Changing a minibinder against a Clostridium ImmA/IrrE family metallo-endopeptidase

The target is an ImmA/IrrE family metallo-endopeptidase from Clostridium.

Target sequence: MYIENYVKKSINKLIKKYDTDDMIDIVYNNKNLCIYFCKLTKNLNGYYKYLSPKQQLLVVNENLSKQGKQCALFHEYGHCLLKHKGKTFSNSISGAYTKEEYEADMVSAYMFIVHNSIDNERINEIVLPPRVMYLVCKFLK

Starting binder: GKSLNEDELFEAVMDILLLNRKDTFAVIAKKVEAQIPGAKATAEDLGDKEILTVNYISKDENGLIPIKIEFTPIKRKN

Backbone model:
């Protein structure tokens, strides 16, 4: 509950700072991020690596659907936004569900809602990983 | 020699991409081959996107495992 409000506040500050609710534009305009697609195995959604404040890498699995790519992009950006650093983060379906991965899923869910203008009427149009879908539903309550 | 598995190869290539973020994929491909023994890297420019391809043959107790990794940049704002 507390962390959910922190994520909302953080993203709402970005909206105000950049005067846009285009979450993809906000991510792409971050000059400190190198962002690539890569054809990864189907159990991997993406990667985030922090080297320094000015050298951060996001990789998104090219094989994901359009919605899946957005979800993965926002998840990896979540590590940047929440200052998760000191290691490489892999977004694996079968990997450990750490606190940092849960928090990144929260950022992904909220950014996805904002970017796509999701409400309760449109929730059946969304196909996202179950962990993220749960959080989307939670934010919409 | 030490042979890289897929995860180790991917990490090594990601480091090169990150450290050389201002270079073209053509330059990065050469750096991949120079820094990762046994790696073969090519760069393609398809007009509105670039493709970096890395090929590597990993060896474990069961034999040889071919690995192929392809990167494309996400369109960046100016």
């Amino acid at each position: 509950m507390y962390i959910e409000n922190y994520v909302k506040k953080s993203i709402n500050k970005l909206i105000k700072k950049y005067d846009t609710d285009d979450m993809i534009d906000i991510v792409y305009n971050n000059k400190n991020l190198c962002i690539y697609f890569c054809k990864l195995t189907k159990n991997l959604n993406g990667y985030y690596k922090y080297l320094s404040p000015k050298q951060q890498l996001l990789v998104v699995n090219e094989n994901l659907s359009k919605q899946g790519k957005q979800c993965a992009l926002f998840h990896e950006y979540g590590h940047c936004l929440l200052k998760h650093k000191g290691k490489t983060f892999s977004n694996s379906i079968s990997g450990a569900y750490t606190k940092e991965e849960y928090e990144a899923d929260m950022v992904s869910a909220y950014m996805f809602i904002v970017h796509n203008s999701i409400d309760n009427e449109r929730i059946n149009e969304i196909v996202l990983p179950p962990r993220v879908m749960y959080l989307v539903c939670k934010f919409l309550k | 020699g030490k042979s890289l598995n897929e995860d180790e190869l991917f990490e090594a290539v990601m480091d090169i991409l990150l450290l050389n973020r201002k270079d073209t994929f053509a330059v990065i491909a050469k750096k991949v081959e120079a820094q990762i023994p046994g790696a073969k890297a090519t760069a393609e420019d398809l007009g509105d996107k670039e493709i970096l391809t890395v090929n590597y043959i990993s060896k474990d107790e069961n034999g040889l495992i071919p690995i192929k990794i392809e990167f494309t940049p996400i369109k960046r704002k100016n």

All structures and outcomes here are computed, and none is measured in an experiment.

The first variant is K77E, at a binder loop position with no steady hold on the target. Against the starting design, which is the initial reference, predicted binding is weaker. E77 finds no lasting partner either, and the neighbouring binder residue R76 gains contacts with target D25 and Y28, so the contacts don't explain the loss.

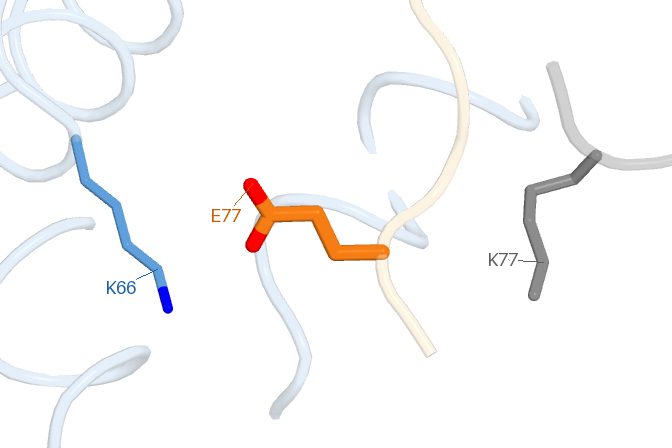
K77E near target K66, with the old binder laid onto the new pose; in close-ups the old side chain is gray, the new one orange and target residues blue. Dashes in these pictures mark polar contacts in a single prediction; the text follows the consensus of the predictions, so the two can differ.

F10W/I74E changes two hydrophobic binder residues. F10, in the first helix, rests against target L40, Y47 and V59. I74, in the third strand, touches target Y28, I35 and F37 and pairs its backbone with I35. This variant is expected to be a much weaker binder. W10 shifts to target C38, L40 and F89, while E74 loses the I35 contacts. Extra bulk at 10 or a charge on the nonpolar surface at 74 could each be responsible.

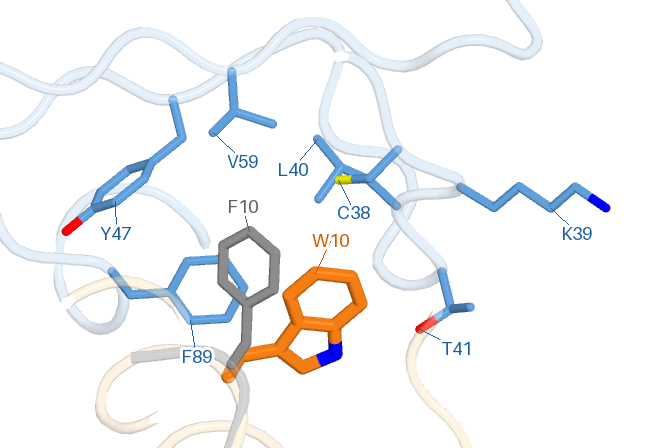
F10W with target C38, L40, Y47, V59 and F89.

F10Q/K75N replaces that same ring on target L40, Y47 and V59, along with a loop lysine that only brushes target Y28. Predicted binding is essentially unchanged, and the reference stays. Q10 still touches L40 and hydrogen bonds to target T41 and the K39 backbone, while N75 remains peripheral. The polar bonds may make up for the lost ring contacts.

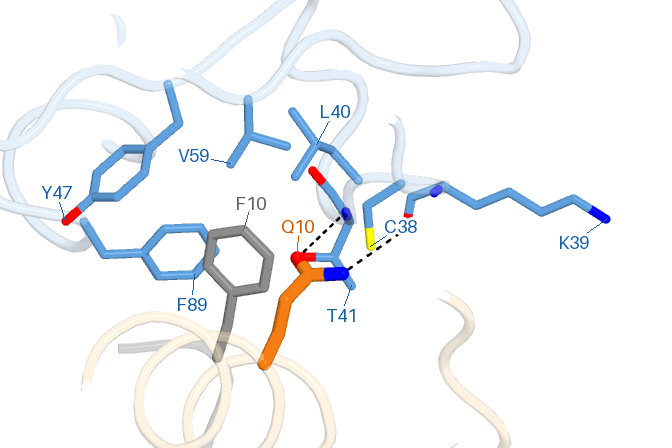
F10Q with target K39, L40, T41, Y47 and V59.

R21W replaces a binder loop arginine that lies against target C34 and hydrogen bonds to the backbone of target K31, N32 and K54. The modelled interaction stays about as strong. W21 gives up those bonds and sits against C34 and target Q55, which looks like an even trade of polar contact for aromatic surface.

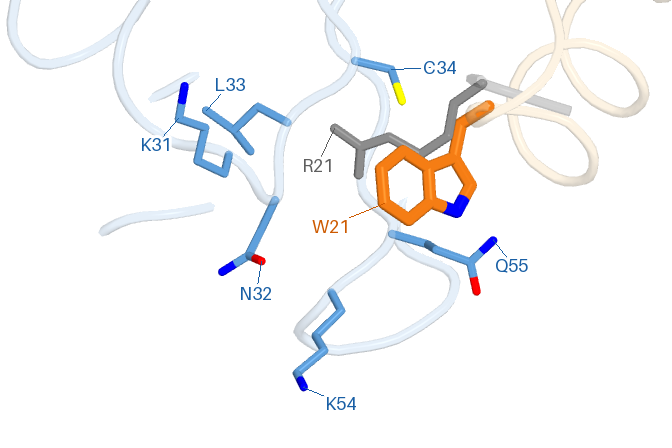
R21W with target K31, N32, C34, K54 and Q55.

E6K reverses a charge in the binder's first helix, at a position with no steady target contact. It is predicted to destabilize the complex. K6 has no partner either, but binder F10 loses target Y47 and binder E11 loses its salt bridge to target K49. The effect may be indirect, since added positive charge could sit poorly near this lysine-rich part of the target.

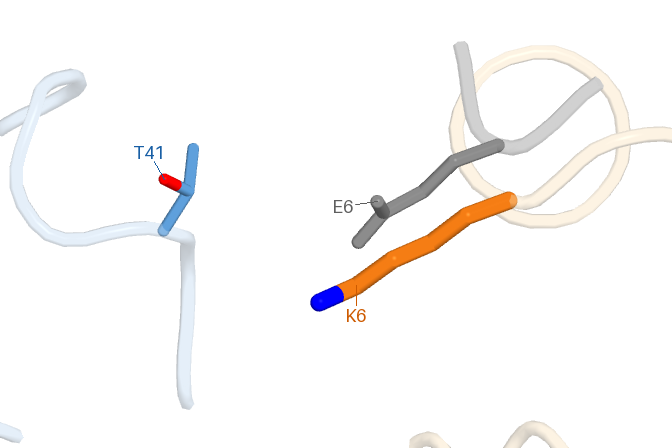
E6K near target T41.

E6D shortens the same unpartnered glutamate. Predicted binding holds level. D6 also makes no lasting contact, which fits the idea that charge matters more than length here.

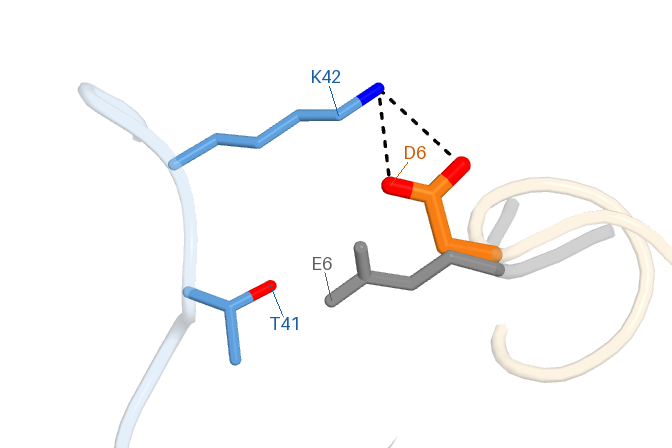
E6D near target T41 and K42.

E6K/E11Y combines the charge reversal with a change at binder E11, which forms a salt bridge with target K49 and a hydrogen bond with target T88. The pair is predicted to bind worse. Y11 trades those interactions for contact with target Y47, F89 and I93. Since E6K alone already weakens predicted binding, the most we can say is that the tyrosine doesn't rescue it.

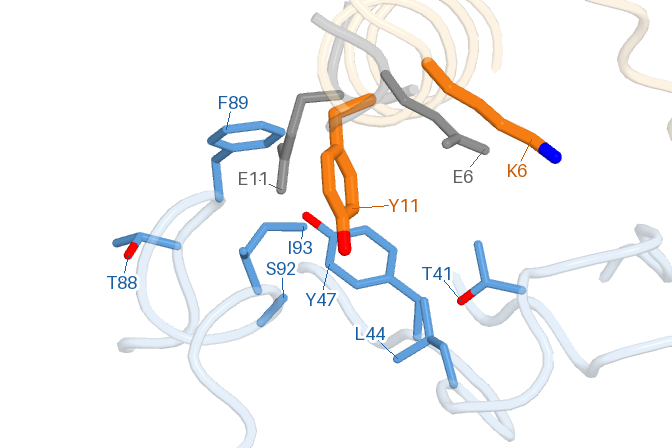
E11Y and E6K with target T41, Y47, T88, F89 and I93.

R21F/P73K changes the arginine that bonds to the target backbone around K31, N32 and K54, and a proline in the binder's third strand that touches target Y36. Predicted binding is stronger, and this becomes the reference. F21 spreads across target N32, L33, C34, Q55, Q56 and L57, while K73 keeps the Y36 contact. Phenyl may fit this patch more snugly than tryptophan's larger ring, and removing proline may relax the strand. Neither change is tested alone, so the credit belongs to the pair.

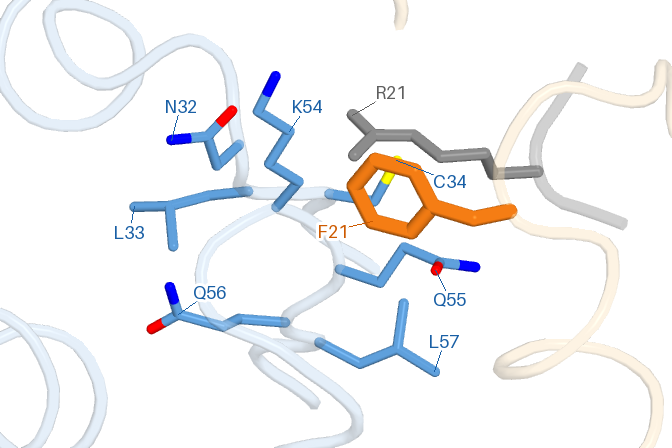
R21F with target N32, L33, C34, Q55, Q56 and L57.

I74S shrinks a binder residue that now touches target I24, I35 and F37, with its backbone bonding to target Y28 and I35. There is no real change in the modelled interaction, and the reference is kept. S74 merely grazes Y28. Binder F10 and F71 pick up target C38 and V59, respectively, which may compensate, or the isoleucine may contribute less than its contacts suggest.

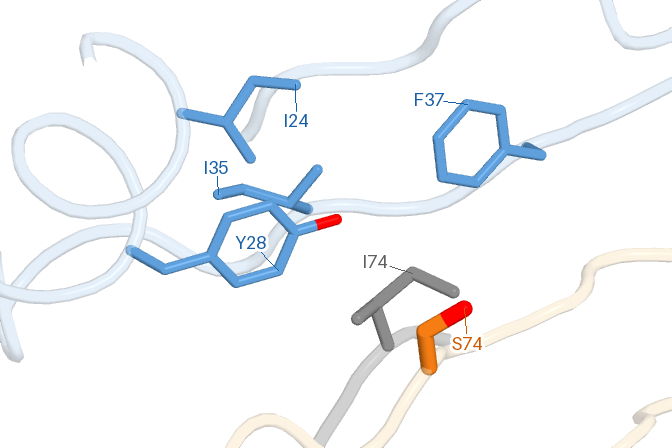
I74S with target I24, Y28, I35 and F37.

F25H swaps a ring in the binder's second helix that leans on target Y36. The modelled interaction gets stronger, so F25H joins the reference. H25 keeps the contact and adds a hydrogen bond to Y36. Histidine probably suits a tyrosine partner because it offers both a compact flat ring and a polar nitrogen.

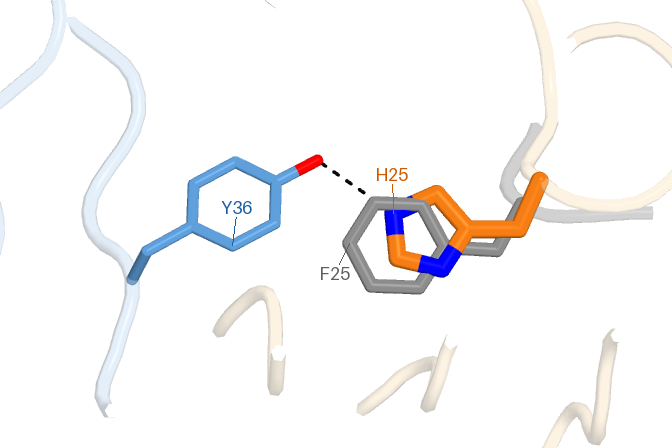
F25H with target Y36.

M14Q changes a methionine in the binder's first helix that currently lies against target K49. Predicted binding is far weaker. Q14 hydrogen bonds to target Y47 and also touches K49 and L57, but binder E11 and D15 both lose their salt bridges to K49. The long amide side chain may disturb the lysine's position, costing more than the new bond returns.

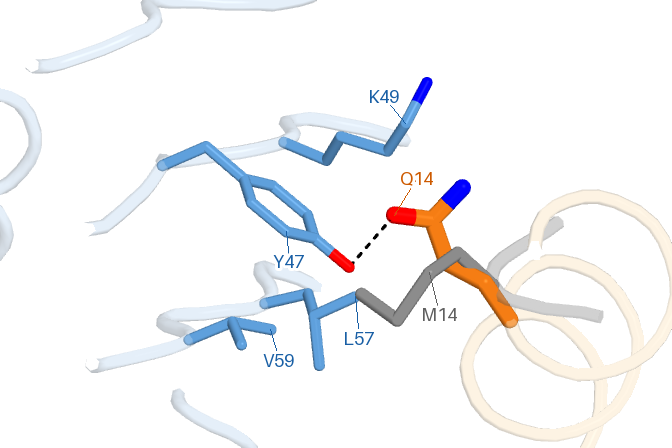
M14Q with target Y47, K49, L57 and V59.

H25W replaces the binder histidine that touches and hydrogen bonds to target Y36. It is predicted to destabilize the complex severely. W25 still meets Y36, but the bond is gone, and binder F21 loses target Q56 and L57. The larger ring probably crowds this spot and shifts the nearby loop.

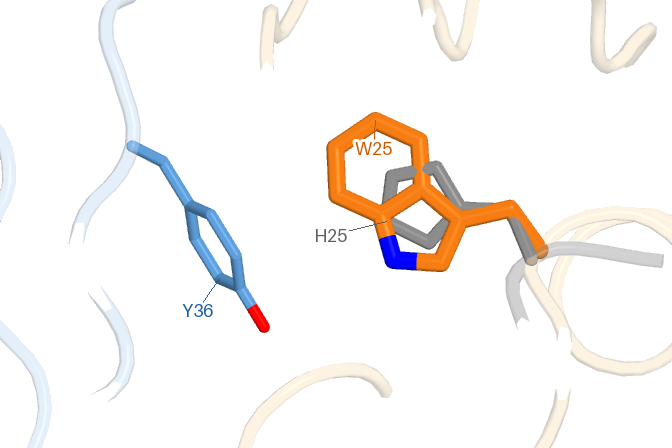
H25W with target Y36.

F71Y/K73D alters the binder's third strand, where F71 contacts target Y36 and C38 and K73 contacts Y36. The variant is predicted to bind about as well as the reference, which stays. Both new residues keep the same partners. The added hydroxyl and reversed charge seem tolerated, although opposing effects could cancel.

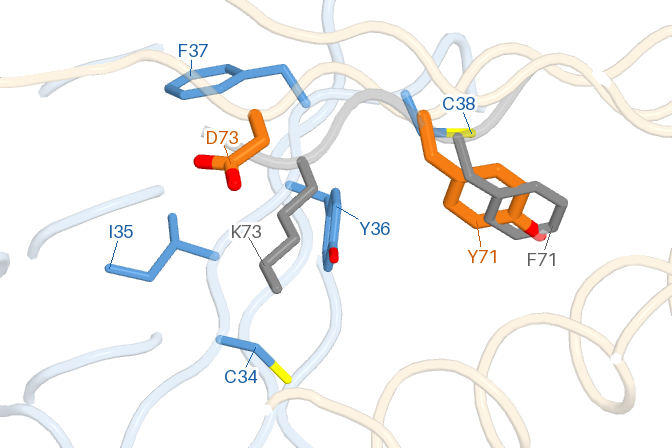
F71Y and K73D with target C34, Y36, F37 and C38.

M14T returns to the binder methionine beside target K49. This variant is expected to be a stronger binder and becomes the reference. T14 nestles against target Y47 and L57 and hydrogen bonds to K49, and the salt bridges from binder E11 and D15 survive. Glutamine is polar too, so the difference is probably size and shape: threonine can offer a methyl group and a hydroxyl without displacing the lysine.

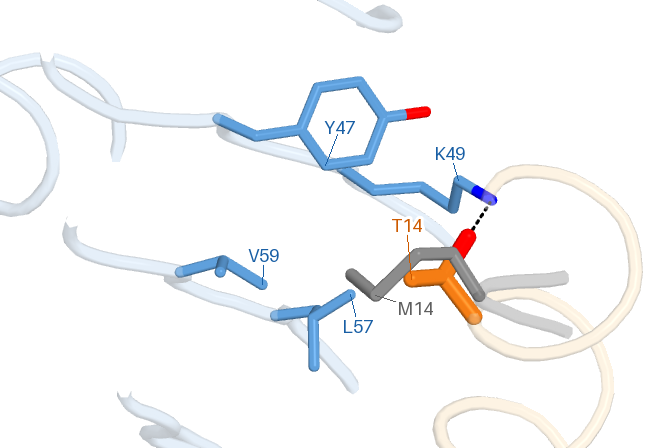
M14T with target Y47, K49, L57 and V59.

L17Q/I74Q puts amides in place of binder L17, which touches target Y36, and binder I74, now resting on target F37. The modelled interaction gets weaker. Q17 stays against Y36, while Q74 only skims target Y28 and F37. Reduced hydrophobic contact is a plausible cause, though this variant can't show which position matters.

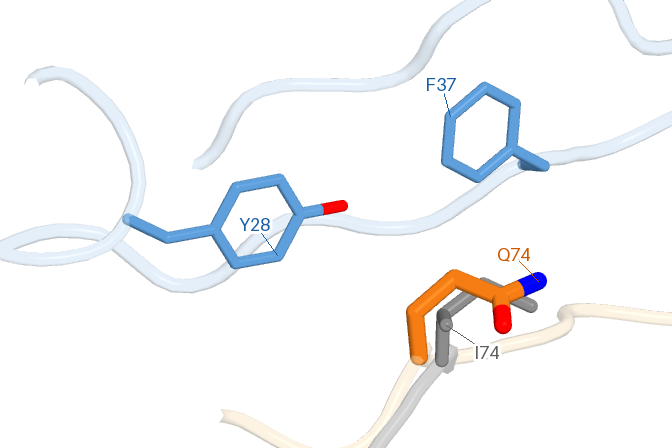
I74Q with target Y28 and F37.

E70Q removes a charge from a binder strand residue that now makes only glancing contact with target F37, C38 and K39. Predicted binding is much the same, so the change is not kept. Q70 is just as loosely engaged. The starting design's salt bridge from E70 to K39 is already absent in the reference, so there is probably little to lose.

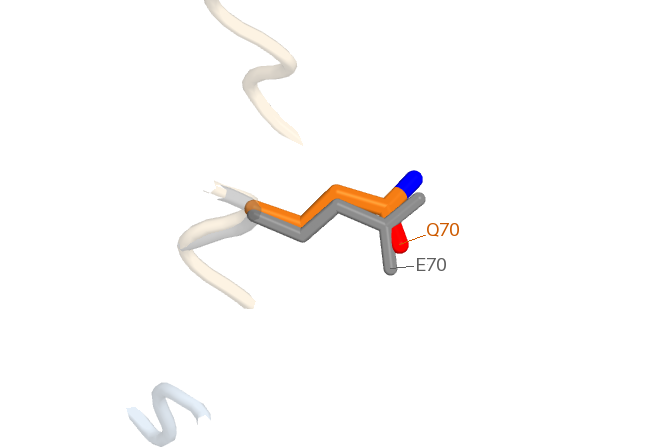
E70Q, with no target residue close enough to be drawn.

L18N replaces a leucine in the binder's first helix that is surrounded by target K49, L51, Q55, Q56 and L57. It is predicted to bind worse. N18 hydrogen bonds to the K49 backbone and keeps its own backbone bond to Q55, but the broad side-chain contact disappears. A polar bond apparently can't replace the nonpolar bulk that fills this site.

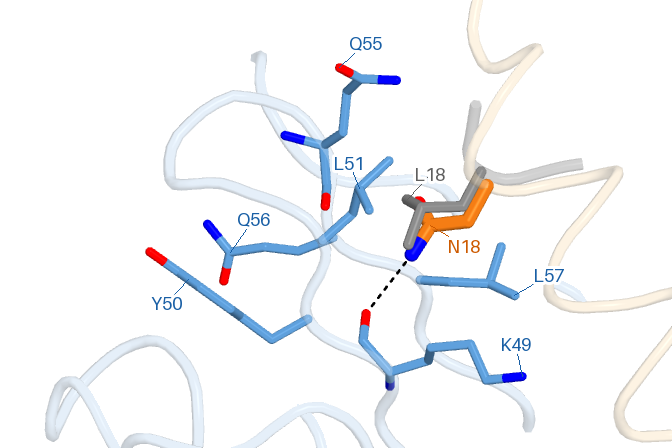
L18N with target K49, L51, Q55, Q56 and L57.

L17Q, now alone, changes the binder leucine against target Y36. Predicted binding is weaker. Q17 still touches Y36, but an amide is likely a poorer partner for the ring, and binder F10, E11 and T14 lose contact with target F89, K87 and Y47, respectively. This change could therefore account for the L17Q/I74Q result by itself.

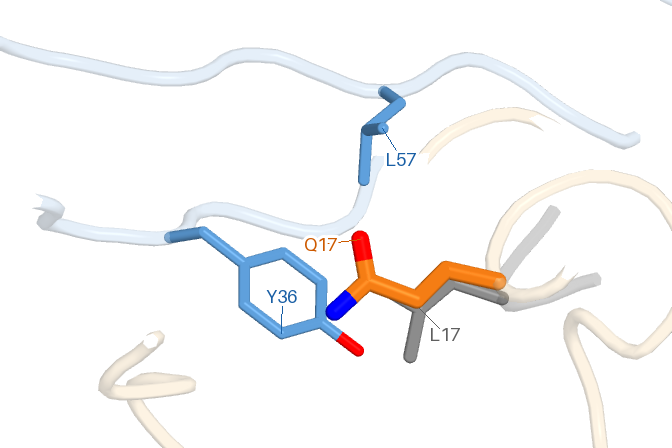
L17Q with target Y36 and L57.

The best design overall carries M14T/R21F/F25H/P73K. It is expected to be a much stronger binder than the start, and its interface is modelled with confidence.

Final binder: GKSLNEDELFEAVTDILLLNFKDTHAVIAKKVEAQIPGAKATAEDLGDKEILTVNYISKDENGLIPIKIEFTKIKRKN

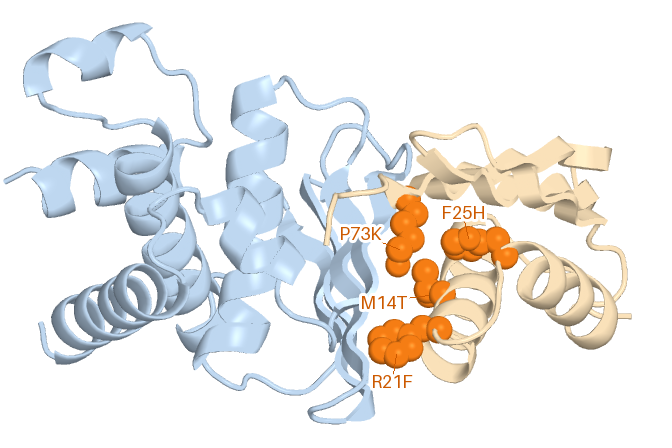
The whole final complex, with the target pale blue, the binder pale orange and the side chains that differ from the start as orange spheres.

The predictions favor a binder whose first helix covers the target's strands around Y47, K49 and L57. Binder position 14 does best with a small threonine, flanked by acidic E11 and D15 that pair with target K49. Position 18 favors leucine against target L51 and L57. Phenylalanine at 21, adopted together with K73, covers the patch around target C34 and Q55. Target Y36 is the other centre of the interface, favoring leucine at binder 17 and a compact, hydrogen-bonding histidine at 25.

Binder F10 covers a hydrophobic patch around target L40, Y47 and V59, although a variant with glutamine there holds level. The third strand pairs with target F37 through the backbone of binder T72, and positions 70, 71, 73 and 74 tolerate the milder variants tried. The predictions argue against glutamine at 14 or 17, asparagine at 18, tryptophan at 25 and the F10W/I74E combination. They also disfavor the charge reversals E6K and K77E, even though neither position steadily touches the target.